# Designing a nanobody against a bacterial protein-tyrosine-phosphatase

The target is a bacterial protein-tyrosine-phosphatase: MESLFIMHPFDILNLDNGARLIFTPCPGTKEASLQASLKTLQAAGADAVVTMMPDAELSEFKADSLPAECAALGLAWFQLPVEDDCAPEAPFAAAFANHKADLLARLAAGQTLAIHCRGGSGRTGLMAAILLLEAGYAPTQVKSLVQGLRPKALTLAPHVHYLNTHYSFAG

The starting nanobody, numbered sequentially along its chain, is: EVQLVESGGGLVQAGGSLRLSCAASGSSIINKIMGWYRQAPGKQRVVVASINNEALIEYSNSVKGRFTISRDNAKNTVYLQMNSLKPEDTAVYYCWLRVTEDRHYWGQGTQVTVSS

A model of the two together, with the target as the first chain:
Amino acid sequence: MESLFIMHPFDILNLDNGARLIFTPCPGTKEASLQASLKTLQAAGADAVVTMMPDAELSEFKADSLPAECAALGLAWFQLPVEDDCAPEAPFAAAFANHKADLLARLAAGQTLAIHCRGGSGRTGLMAAILLLEAGYAPTQVKSLVQGLRPKALTLAPHVHYLNTHYSFAG
Amino acid sequence: EVQLVESGGGLVQAGGSLRLSCAASGSSIINKIMGWYRQAPGKQRVVVASINNEALIEYSNSVKGRFTISRDNAKNTVYLQMNSLKPEDTAVYYCWLRVTEDRHYWGQGTQVTVSS
């Protein structure tokens, strides 16, 4: 255990205009505490945290304090909930309708968004793909960028179906 | 092919200093997490220090205040300055690079021996 300990893990995707997407597992679910995890993401350059986990899942992994802890550090917090292994559904659609303009404006301004689910791969990669498609990136480029950091992202049938339906991702 | 090559190890008396270097090839170190680990005989490999950028550095408690991790992006190299060395710092020191969640790389290791 101690031989593998490092700071809360993350991987950074650089965008053309200097904006960045950080792919990361849920703060507090690895070696570092929730507070230390958020401080790590802030020091890595995050301006905002985007949570893909529903409230029940946050409670299960003892991350209920995420919004308060983000606020204490001056990090904006957005929740766009997607059930694990499922397509985005009505709760995601409502949240994204409320937050899409802000998230895209932040990316256009060159900000860094830290996106997480539980493991930081499937739902995280899906959210990254959605944001990149909304920002006008081509589907083949989106797939290459996301899978370059998370090879298994964008492979789950419900996620692929959602992307194909809403963004013509396969063409 | 990603490759990490450590150098700078050796034999030093207690209280002395050494500077380890780790040159990376096949991947840029920019925006990546790197670190130094060590493994004493018969023990598990343990973290010594990690770095992403100058504002994001962590040290194990046993080396805090004595060791300094740094990097030179132009040379694609990470360093470990080890001061006030003690016999318990004797170990093989390994450089580590996280390219992605699934792709981590280790150097071959460099021996550091601190005599009393």
């Amino acid at each position: 255990m101690e031989s593998l300990f490092i700071m809360h893990p993350f991987d950074i995707l650089n965008l053309d205009n200097g904006a960045r997407l950080i792919f990361t597992p849920c703060p507090g679910t690895k070696e570092a505490s929730l507070q230390a995890s958020l401080k790590t993401l802030q020091a890595a350059g995050a301006d905002a945290v985007v949570t893909m986990m529903p409230d029940a899942e946050l409670s299960e992994f003892k991350a209920d304090s995420l919004p308060a802890e983000c606020a204490a550090l001056g990090l904006a917090w957005f929740q766009l909930p997607v059930e694990d292994d499922c397509a985005p559904e009505a709760p995601f659609a409502a949240a994204f309708a409320n937050h899409k303009a802000d998230l895209l404006a932040r990316l256009a301004a060159g900000q860094t968004l830290a996106i997480h689910c539980r493991g930081g791969s499937g739902r995280t990669g899906l959210m990254a793909a959605i944001l990149l498609l909304e920002a006008g990136y081509a589907p083949t480029q989106v797939k290459s960028l996301v899978q370059g950091l998370r090879p298994k992202a964008l492979t789950l049938a419900p996620h692929v179906h959602y992307l194909n339906t809403h963004y013509s991702f396969a063409g | 092919e990603v490759q990490l090559v450590e150098s700078g190890g050796g034999l030093v008396q207690a209280g002395g200093s050494l500077r380890l270097s780790c040159a990376a090839s096949g991947s840029s170190i920019i925006n990546k997490i790197m670190g130094w680990y060590r493994q004493a005989p018969g023990k598990q490999r343990v973290v010594v220090a990690s770095i992403n950028n100058e504002a994001l550095i962590e040290y194990s408690n046993s080396v805090k205040g004595r060791f300094t991790i740094s990097r030179d992006n132009a040379k694609n190299t990470v360093y470990l300055q080890m001061n006030s060395l003690k016999p318990e710092d004797t170990a093989v020191y390994y450089c580590w690079l996280r390219v992605t969640e699934d792709r981590h790389y280790w150097g071959q290791g460099t021996q550091v021996t601190v005599s009393s």

All structures and effects described here are computed predictions, and none has been tested in an experiment.

1. The first replacement is p.Asn52Asp in CDR2, and its predicted effect is strongly negative. The binder's Asn52 rests against target Phe10, whereas the aspartate variant has no reliable binding pose. The two side chains are nearly the same shape, so the likely cost is placing a negative charge against a nonpolar ring. The starting design remains the parent sequence.

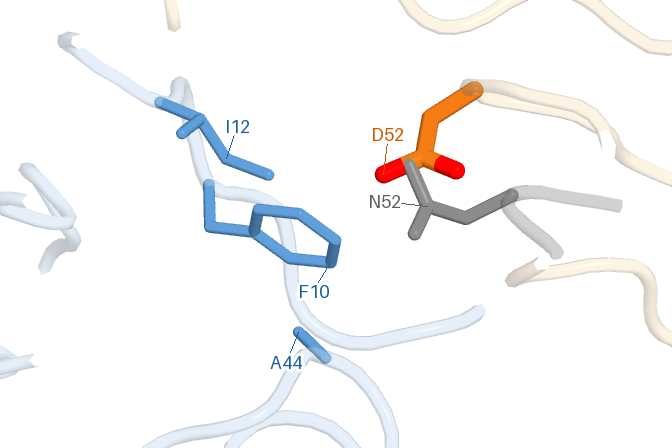
Close-up of p.Asn52Asp, with the old side chain in gray, the new one in orange, and target Phe10, Ile12 and Ala44 in blue. Here and below, any dashes link polar atoms that lie close in one sampled model; a bond that most other predictions lack is treated as absent in the text.

2. The pair p.Asn31Ser/p.Trp96Val is expected to hurt badly. In CDR1, Asn31 lies against target Ile12 and hydrogen-bonds to target Asn14, while Trp96 in CDR3 makes no consistent contact. The variant cannot be placed with confidence. Serine may be too short to reach the same partners, or the tryptophan may support the nanobody's own structure; this round cannot separate the two.

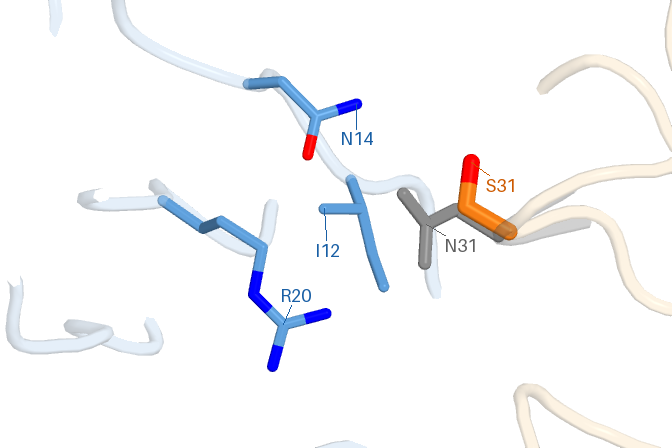
The p.Asn31Ser replacement, overlaid on the parent pose beside target Ile12, Asn14 and Arg20.

3. For p.Ile33Phe/p.Glu101Arg, the predicted effect is positive, and this becomes the parent sequence. In CDR1, Phe33 keeps isoleucine's contacts with target Met7 and Phe10 and also reaches Phe5 and Pro9. In CDR3, Arg101 retains the backbone hydrogen bond to target Asp11 and still lies against target Arg150, although a salt bridge gives way to neighboring like charges. Binder Asn31 loses its bond to target Asn14. Broader nonpolar packing may outweigh these costs, but neither replacement can be credited alone.

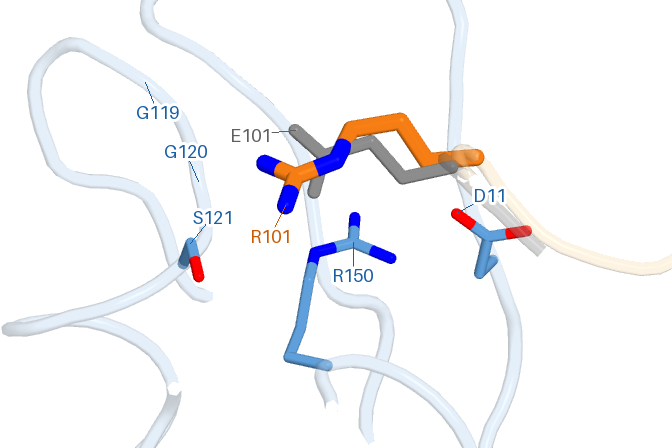
The p.Glu101Arg replacement among target Asp11, Gly119, Gly120, Ser121 and Arg150.

4. Next, p.Phe33Ile/p.Arg98Phe has a large negative predicted effect. In the parent sequence, Arg98 of CDR3 touches target Phe5, hydrogen-bonds to the backbone of target Phe10 and forms a salt bridge with target Asp11. Phenylalanine can supply neither polar interaction, and no dependable pose emerges. Since the starting design accommodates Ile33, position 98 is the stronger suspect, though it is not isolated here.

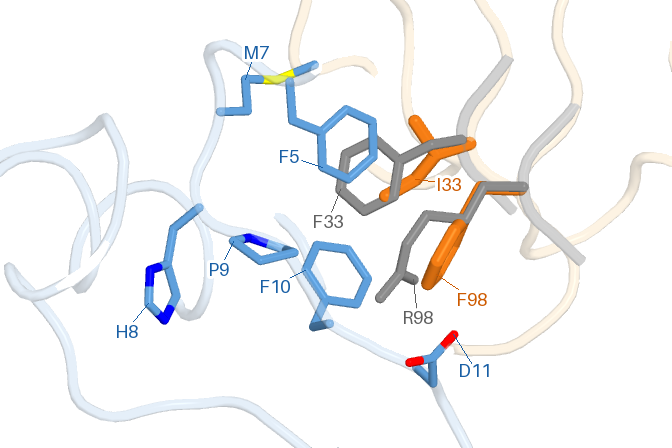
Overlay of p.Phe33Ile/p.Arg98Phe on the parent pose, with target Phe5, Met7, Phe10 and Asp11.

5. At the same positions, p.Phe33Val/p.Arg98Lys is expected to hurt severely. The modelled complex becomes too uncertain to read contacts from. Valine offers much less surface to the patch around target Met7 and Phe10, while lysine keeps the charge that pairs with target Asp11 but alters its reach. Either change, or their combination, could be responsible.

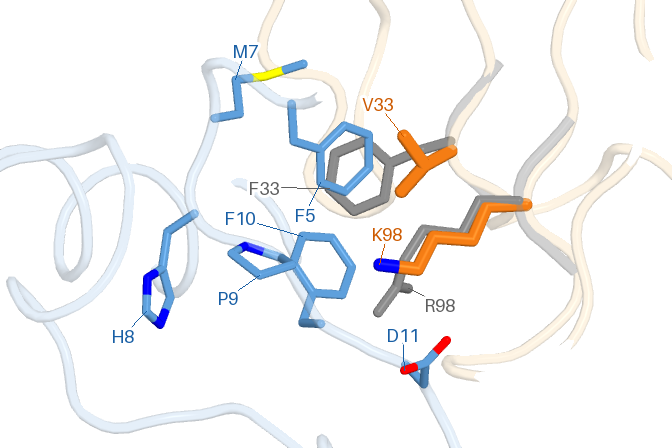
Overlay of p.Phe33Val/p.Arg98Lys on the parent pose, with target Phe5, Met7, Phe10 and Asp11.

6. The combination p.Asn52Leu/p.Arg98Lys is expected to help and is carried forward. Binder Leu52 extends asparagine's contact with target Phe10 to Ile12 and Ala44, a nonpolar group well suited to leucine. Binder Lys98 keeps the bonds to target Asp11 and the Phe10 backbone, no longer touching target Phe5 or sitting near the like charge of target Arg150. The pose shifts: binder Ile30 and Asn31 gain hydrogen bonds to target Asn14, while contacts with target Ile6, Pro9 and Thr40 disappear. The credit cannot be divided, but lysine is evidently acceptable here, which casts suspicion on valine in round 5.

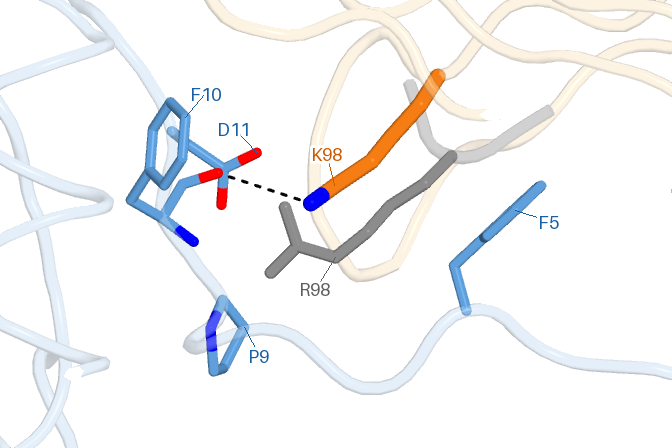
The p.Arg98Lys replacement beside target Phe5, Pro9, Phe10 and Asp11.

7. With p.Ile30Ser/p.Tyr59Trp, the predicted effect is strongly negative. Binder position 30 loses its backbone hydrogen bond to target Asn14 and now only grazes it. Binder Tyr59 just brushes target Phe5, and tryptophan finds no lasting contact. A new contact between framework Val47 and target Leu4 does not compensate. These small differences explain the size of the loss poorly; altered loop conformations are one possibility.

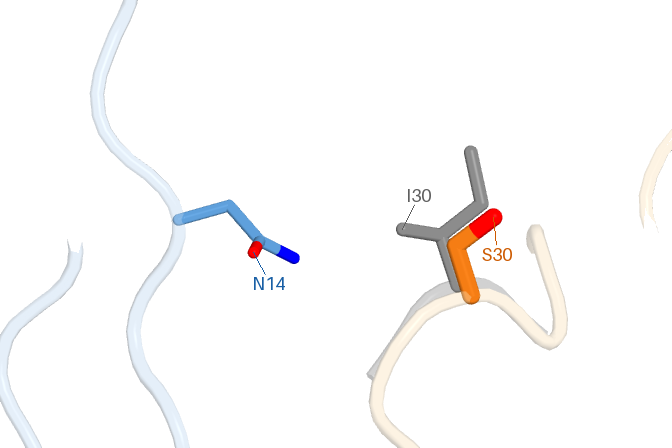
The p.Ile30Ser replacement next to target Asn14.

8. The single replacement p.Arg103Leu in CDR3 is expected to hurt a great deal. Arginine donates a hydrogen bond to the backbone of target Gly148, whereas leucine has no side-chain donor and makes no persistent contact. The bond between binder Ile30 and target Asn14 also goes. A polar link to target Gly148 plausibly helps hold CDR3 in place.

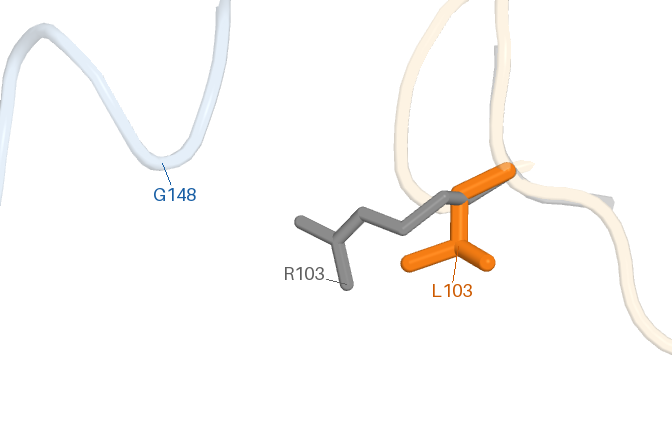
The p.Arg103Leu replacement next to target Gly148.

9. For p.Val99Arg/p.Arg101Met, the predicted effect is large and negative. Binder Val99 only skims target Asp11, but binder Arg101 makes a backbone hydrogen bond to that residue, bonds to the backbone of target Gly119 and leans on target Arg150. The variant has no trustworthy pose. Methionine lacks arginine's polar tip, and a bulky charge at 99 could separately disturb the loop.

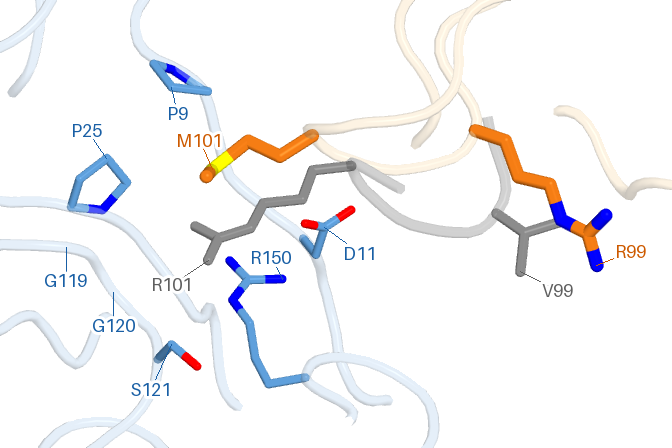
The p.Val99Arg/p.Arg101Met pair with target Asp11, Gly119 and Arg150.

10. In CDR2, p.Leu52Ile/p.Asn53Glu is expected to hurt heavily. Binder Leu52 fits among target Phe10, Ile12 and Ala44, and binder Asn53 hydrogen-bonds to the backbone of target Ala43. After the changes, the nanobody's placement is uncertain. Isoleucine branches closer to the backbone and may fit less well, while glutamate cannot donate a hydrogen bond to a carbonyl as asparagine can.

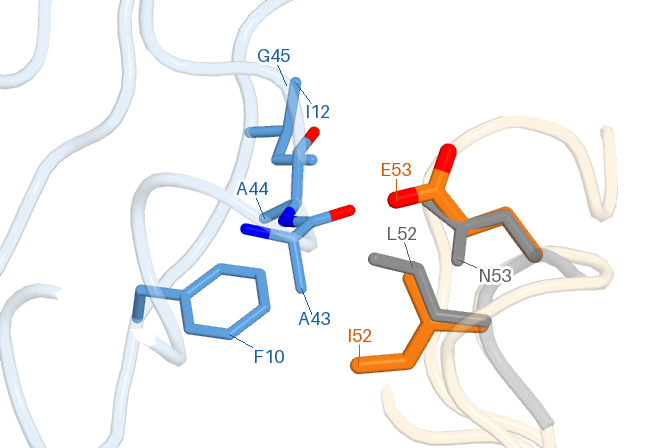
Overlay of p.Leu52Ile/p.Asn53Glu on the parent pose, with target Phe10, Ile12, Ala43 and Ala44.

11. On its own, p.Arg101Phe has a strongly negative predicted effect. Arginine's contacts with target Asp11, Gly119 and Arg150 give way to a complex with no well-defined pose. This isolates binder position 101 as sensitive. A rigid nonpolar ring is probably a poor match for a site lined with charges and backbone groups.

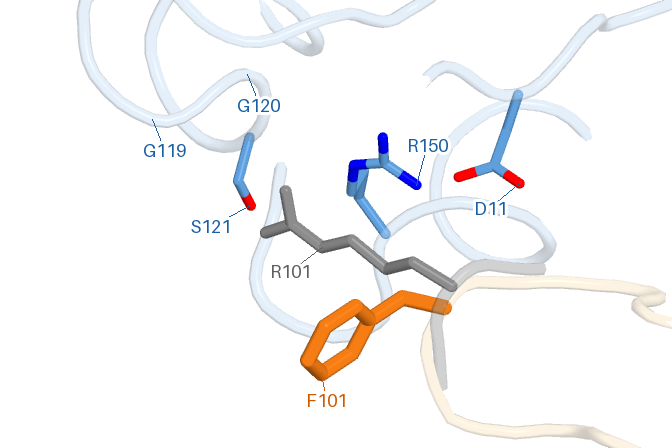
The p.Arg101Phe replacement, overlaid on the parent pose near target Asp11, Gly119 and Arg150.

12. The pair p.Leu52Pro/p.Leu56Ser is expected to hurt greatly. Together, these binder leucines cover target Phe10, Ile12, Ala43 and Ala44, and without them no convincing pose is found. Proline may distort CDR2, and serine removes much of the nonpolar surface at 56. Their separate costs are unknown.

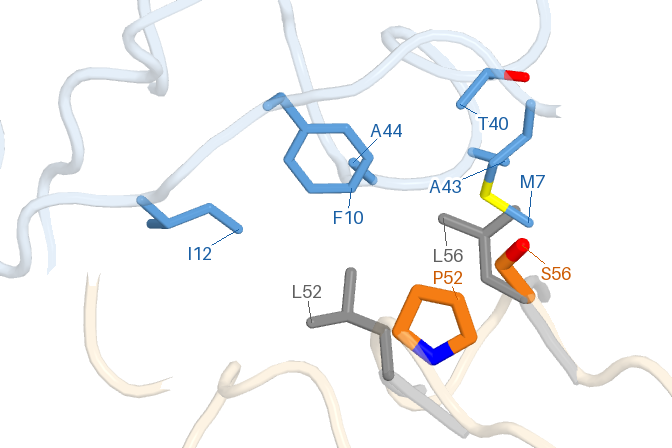
Overlay of p.Leu52Pro/p.Leu56Ser on the parent pose, with target Phe10, Ile12, Ala43 and Ala44.

13. With p.Phe33Trp/p.Ser50Asn, the predicted effect is about neutral, and the parent sequence stays. Binder Trp33 meets target Met7 and Phe10 just as phenylalanine does. Binder Asn50 lightly touches target Phe5, where serine has no regular contact. There seems to be room for the larger ring, but it gains no new partner.

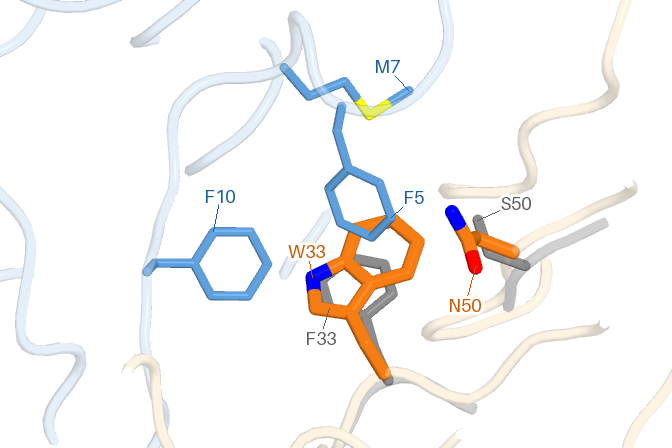
The p.Phe33Trp/p.Ser50Asn pair beside target Phe5, Met7 and Phe10.

14. Making p.Leu56Val/p.Glu58Leu is expected to hurt substantially. In the parent sequence, Leu56 sits against target Phe10, Ala43 and Ala44, and binder Glu58 lies along target Met7. The variant's pose is unreliable. Valine may be too short to span the leucine's site, and leucine at 58 removes a charge that may suit a partly exposed position.

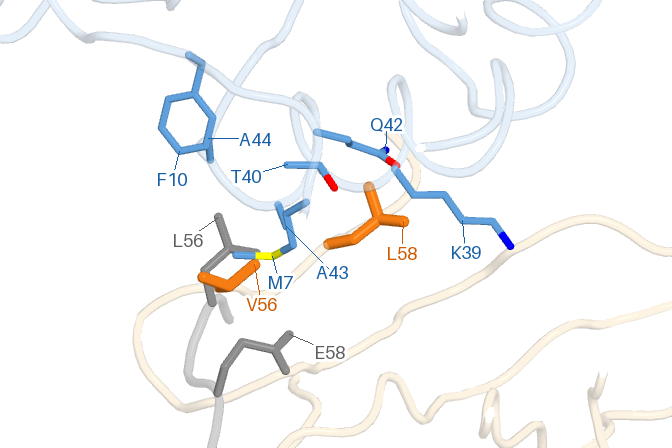
The p.Leu56Val/p.Glu58Leu pair with target Met7, Phe10, Ala43 and Ala44.

15. For p.Leu56Ile/p.Glu58Tyr, the predicted effect is again very negative. No secure pose replaces the packing around target Met7, Phe10, Ala43 and Ala44. Isoleucine preserves leucine's size and hydrophobicity, so shape may matter at binder position 56. However, this round and the previous one both remove binder Glu58, which is an equally possible explanation.

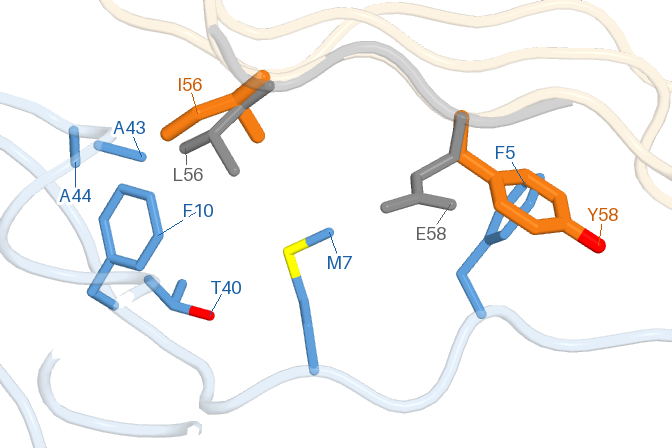
Overlay of p.Leu56Ile/p.Glu58Tyr on the parent pose, with target Phe5, Met7, Phe10, Ala43 and Ala44.

16. The replacement p.Arg101Leu is expected to hurt sharply. Without the arginine beside target Asp11, Gly119 and Arg150, the nanobody has no clear placement. Leucine, phenylalanine and, in a paired change, methionine all fare poorly here, whereas glutamate and arginine both support a pose. The inferred preference is for a long polar side chain more than for a particular charge.

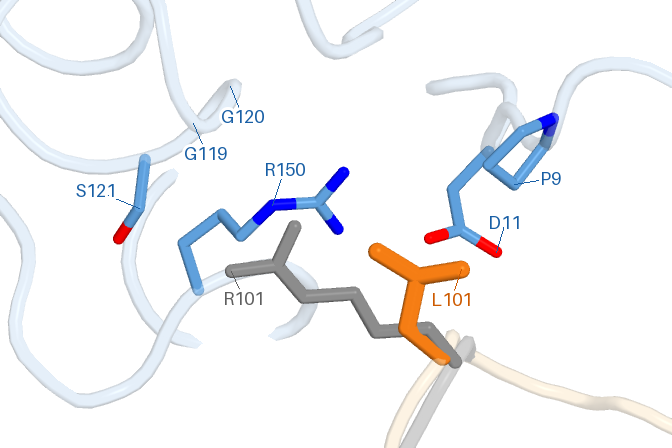
The p.Arg101Leu replacement among target Asp11, Gly119, Gly120, Ser121 and Arg150.

17. In CDR3, p.Thr100Asn is expected to make little difference and is not kept. Asparagine preserves threonine's contact with target Leu149 and adds a hydrogen bond to the backbone of target Gly148, but binder Arg103 loses its own bond there. One donor appears to substitute for another. Binder Val47 also picks up target Leu4, without evident net benefit.

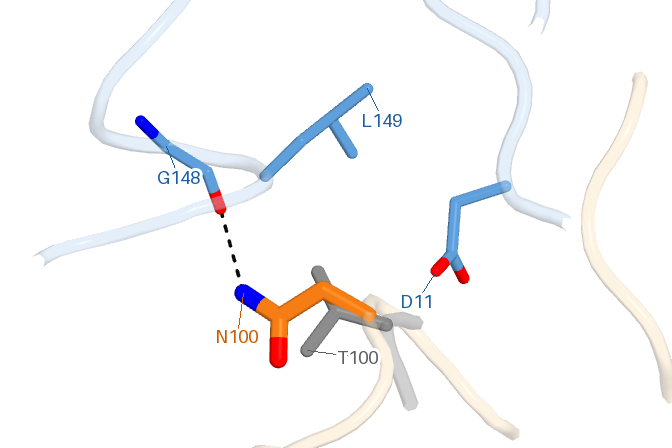
The p.Thr100Asn replacement beside target Asp11, Gly148 and Leu149.

18. The predicted effect of p.Phe33Leu is positive, and it enters the parent sequence. Phenylalanine presses against target Met7 and Phe10, yet leucine only grazes Met7. Binder Val47 gains contact with target Leu4, and binder Ile30 loses its backbone bond to target Asn14. Both of those changes also occur in round 7, so the contacts do not explain the gain.

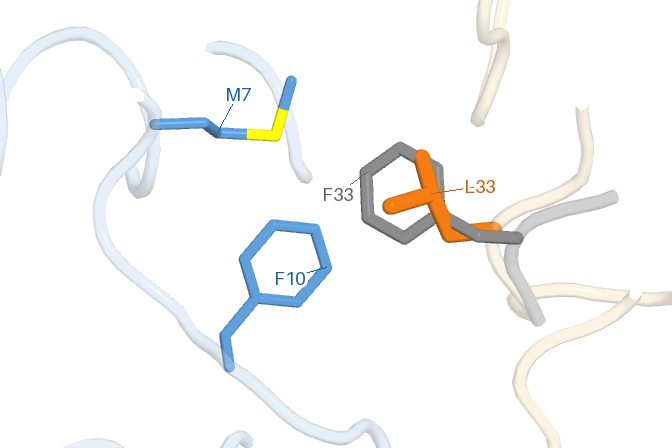
The p.Phe33Leu replacement beside target Met7 and Phe10.

The best design overall carries p.Ile33Leu/p.Asn52Leu/p.Arg98Lys/p.Glu101Arg, accumulated in rounds 3, 6 and 18. Its interface is modelled with confidence, and the combined predicted effect relative to the start is strongly positive.

Its sequence is: EVQLVESGGGLVQAGGSLRLSCAASGSSIINKLMGWYRQAPGKQRVVVASILNEALIEYSNSVKGRFTISRDNAKNTVYLQMNSLKPEDTAVYYCWLKVTRDRHYWGQGTQVTVSS

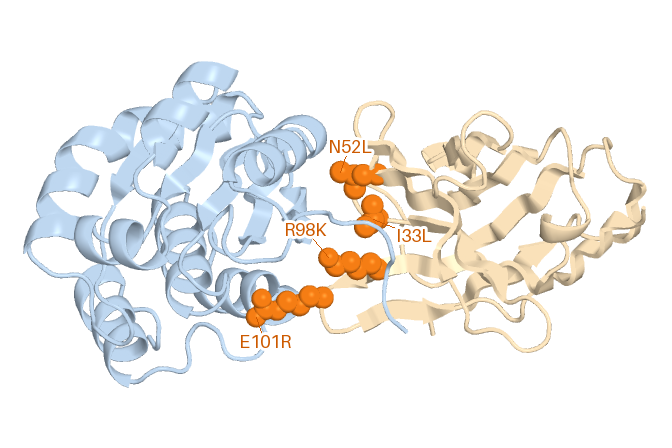
The whole final complex, with the target in pale blue, the binder in pale orange and side chains that differ from the start as orange spheres.

The predictions favor a binder that covers the nonpolar patch formed by target Met7, Phe10, Ile12, Ala43 and Ala44. Leucines at binder positions 52 and 56 do most of this, while binder Val47, Ser50 and Glu58 meet target Phe5 in the final complex. Aspartate at 52 is disfavored on its own. Replacing either leucine also fares badly, even with isoleucine, although that evidence comes only from paired changes. At binder position 33, leucine is preferred to phenylalanine despite touching less of the target, so more contact is not a dependable guide.

Around that patch, the predictions favor polar side chains, several of them aimed at the target's backbone. Binder position 98 suits a positive residue, lysine in the best design, that reaches target Asp11 and the Phe10 backbone. Position 101 suits a long polar residue such as arginine, which bonds to target Gly119 despite the nearby charge of target Arg150. Binder Arg103 supplies a donor for target Gly148, binder Asn53 does so for target Ala43, and binder Asn31 bonds to target Asn14 and Arg20. The clearest changes to avoid are nonpolar replacements at binder positions 101 and 103, and probably at 98 as well.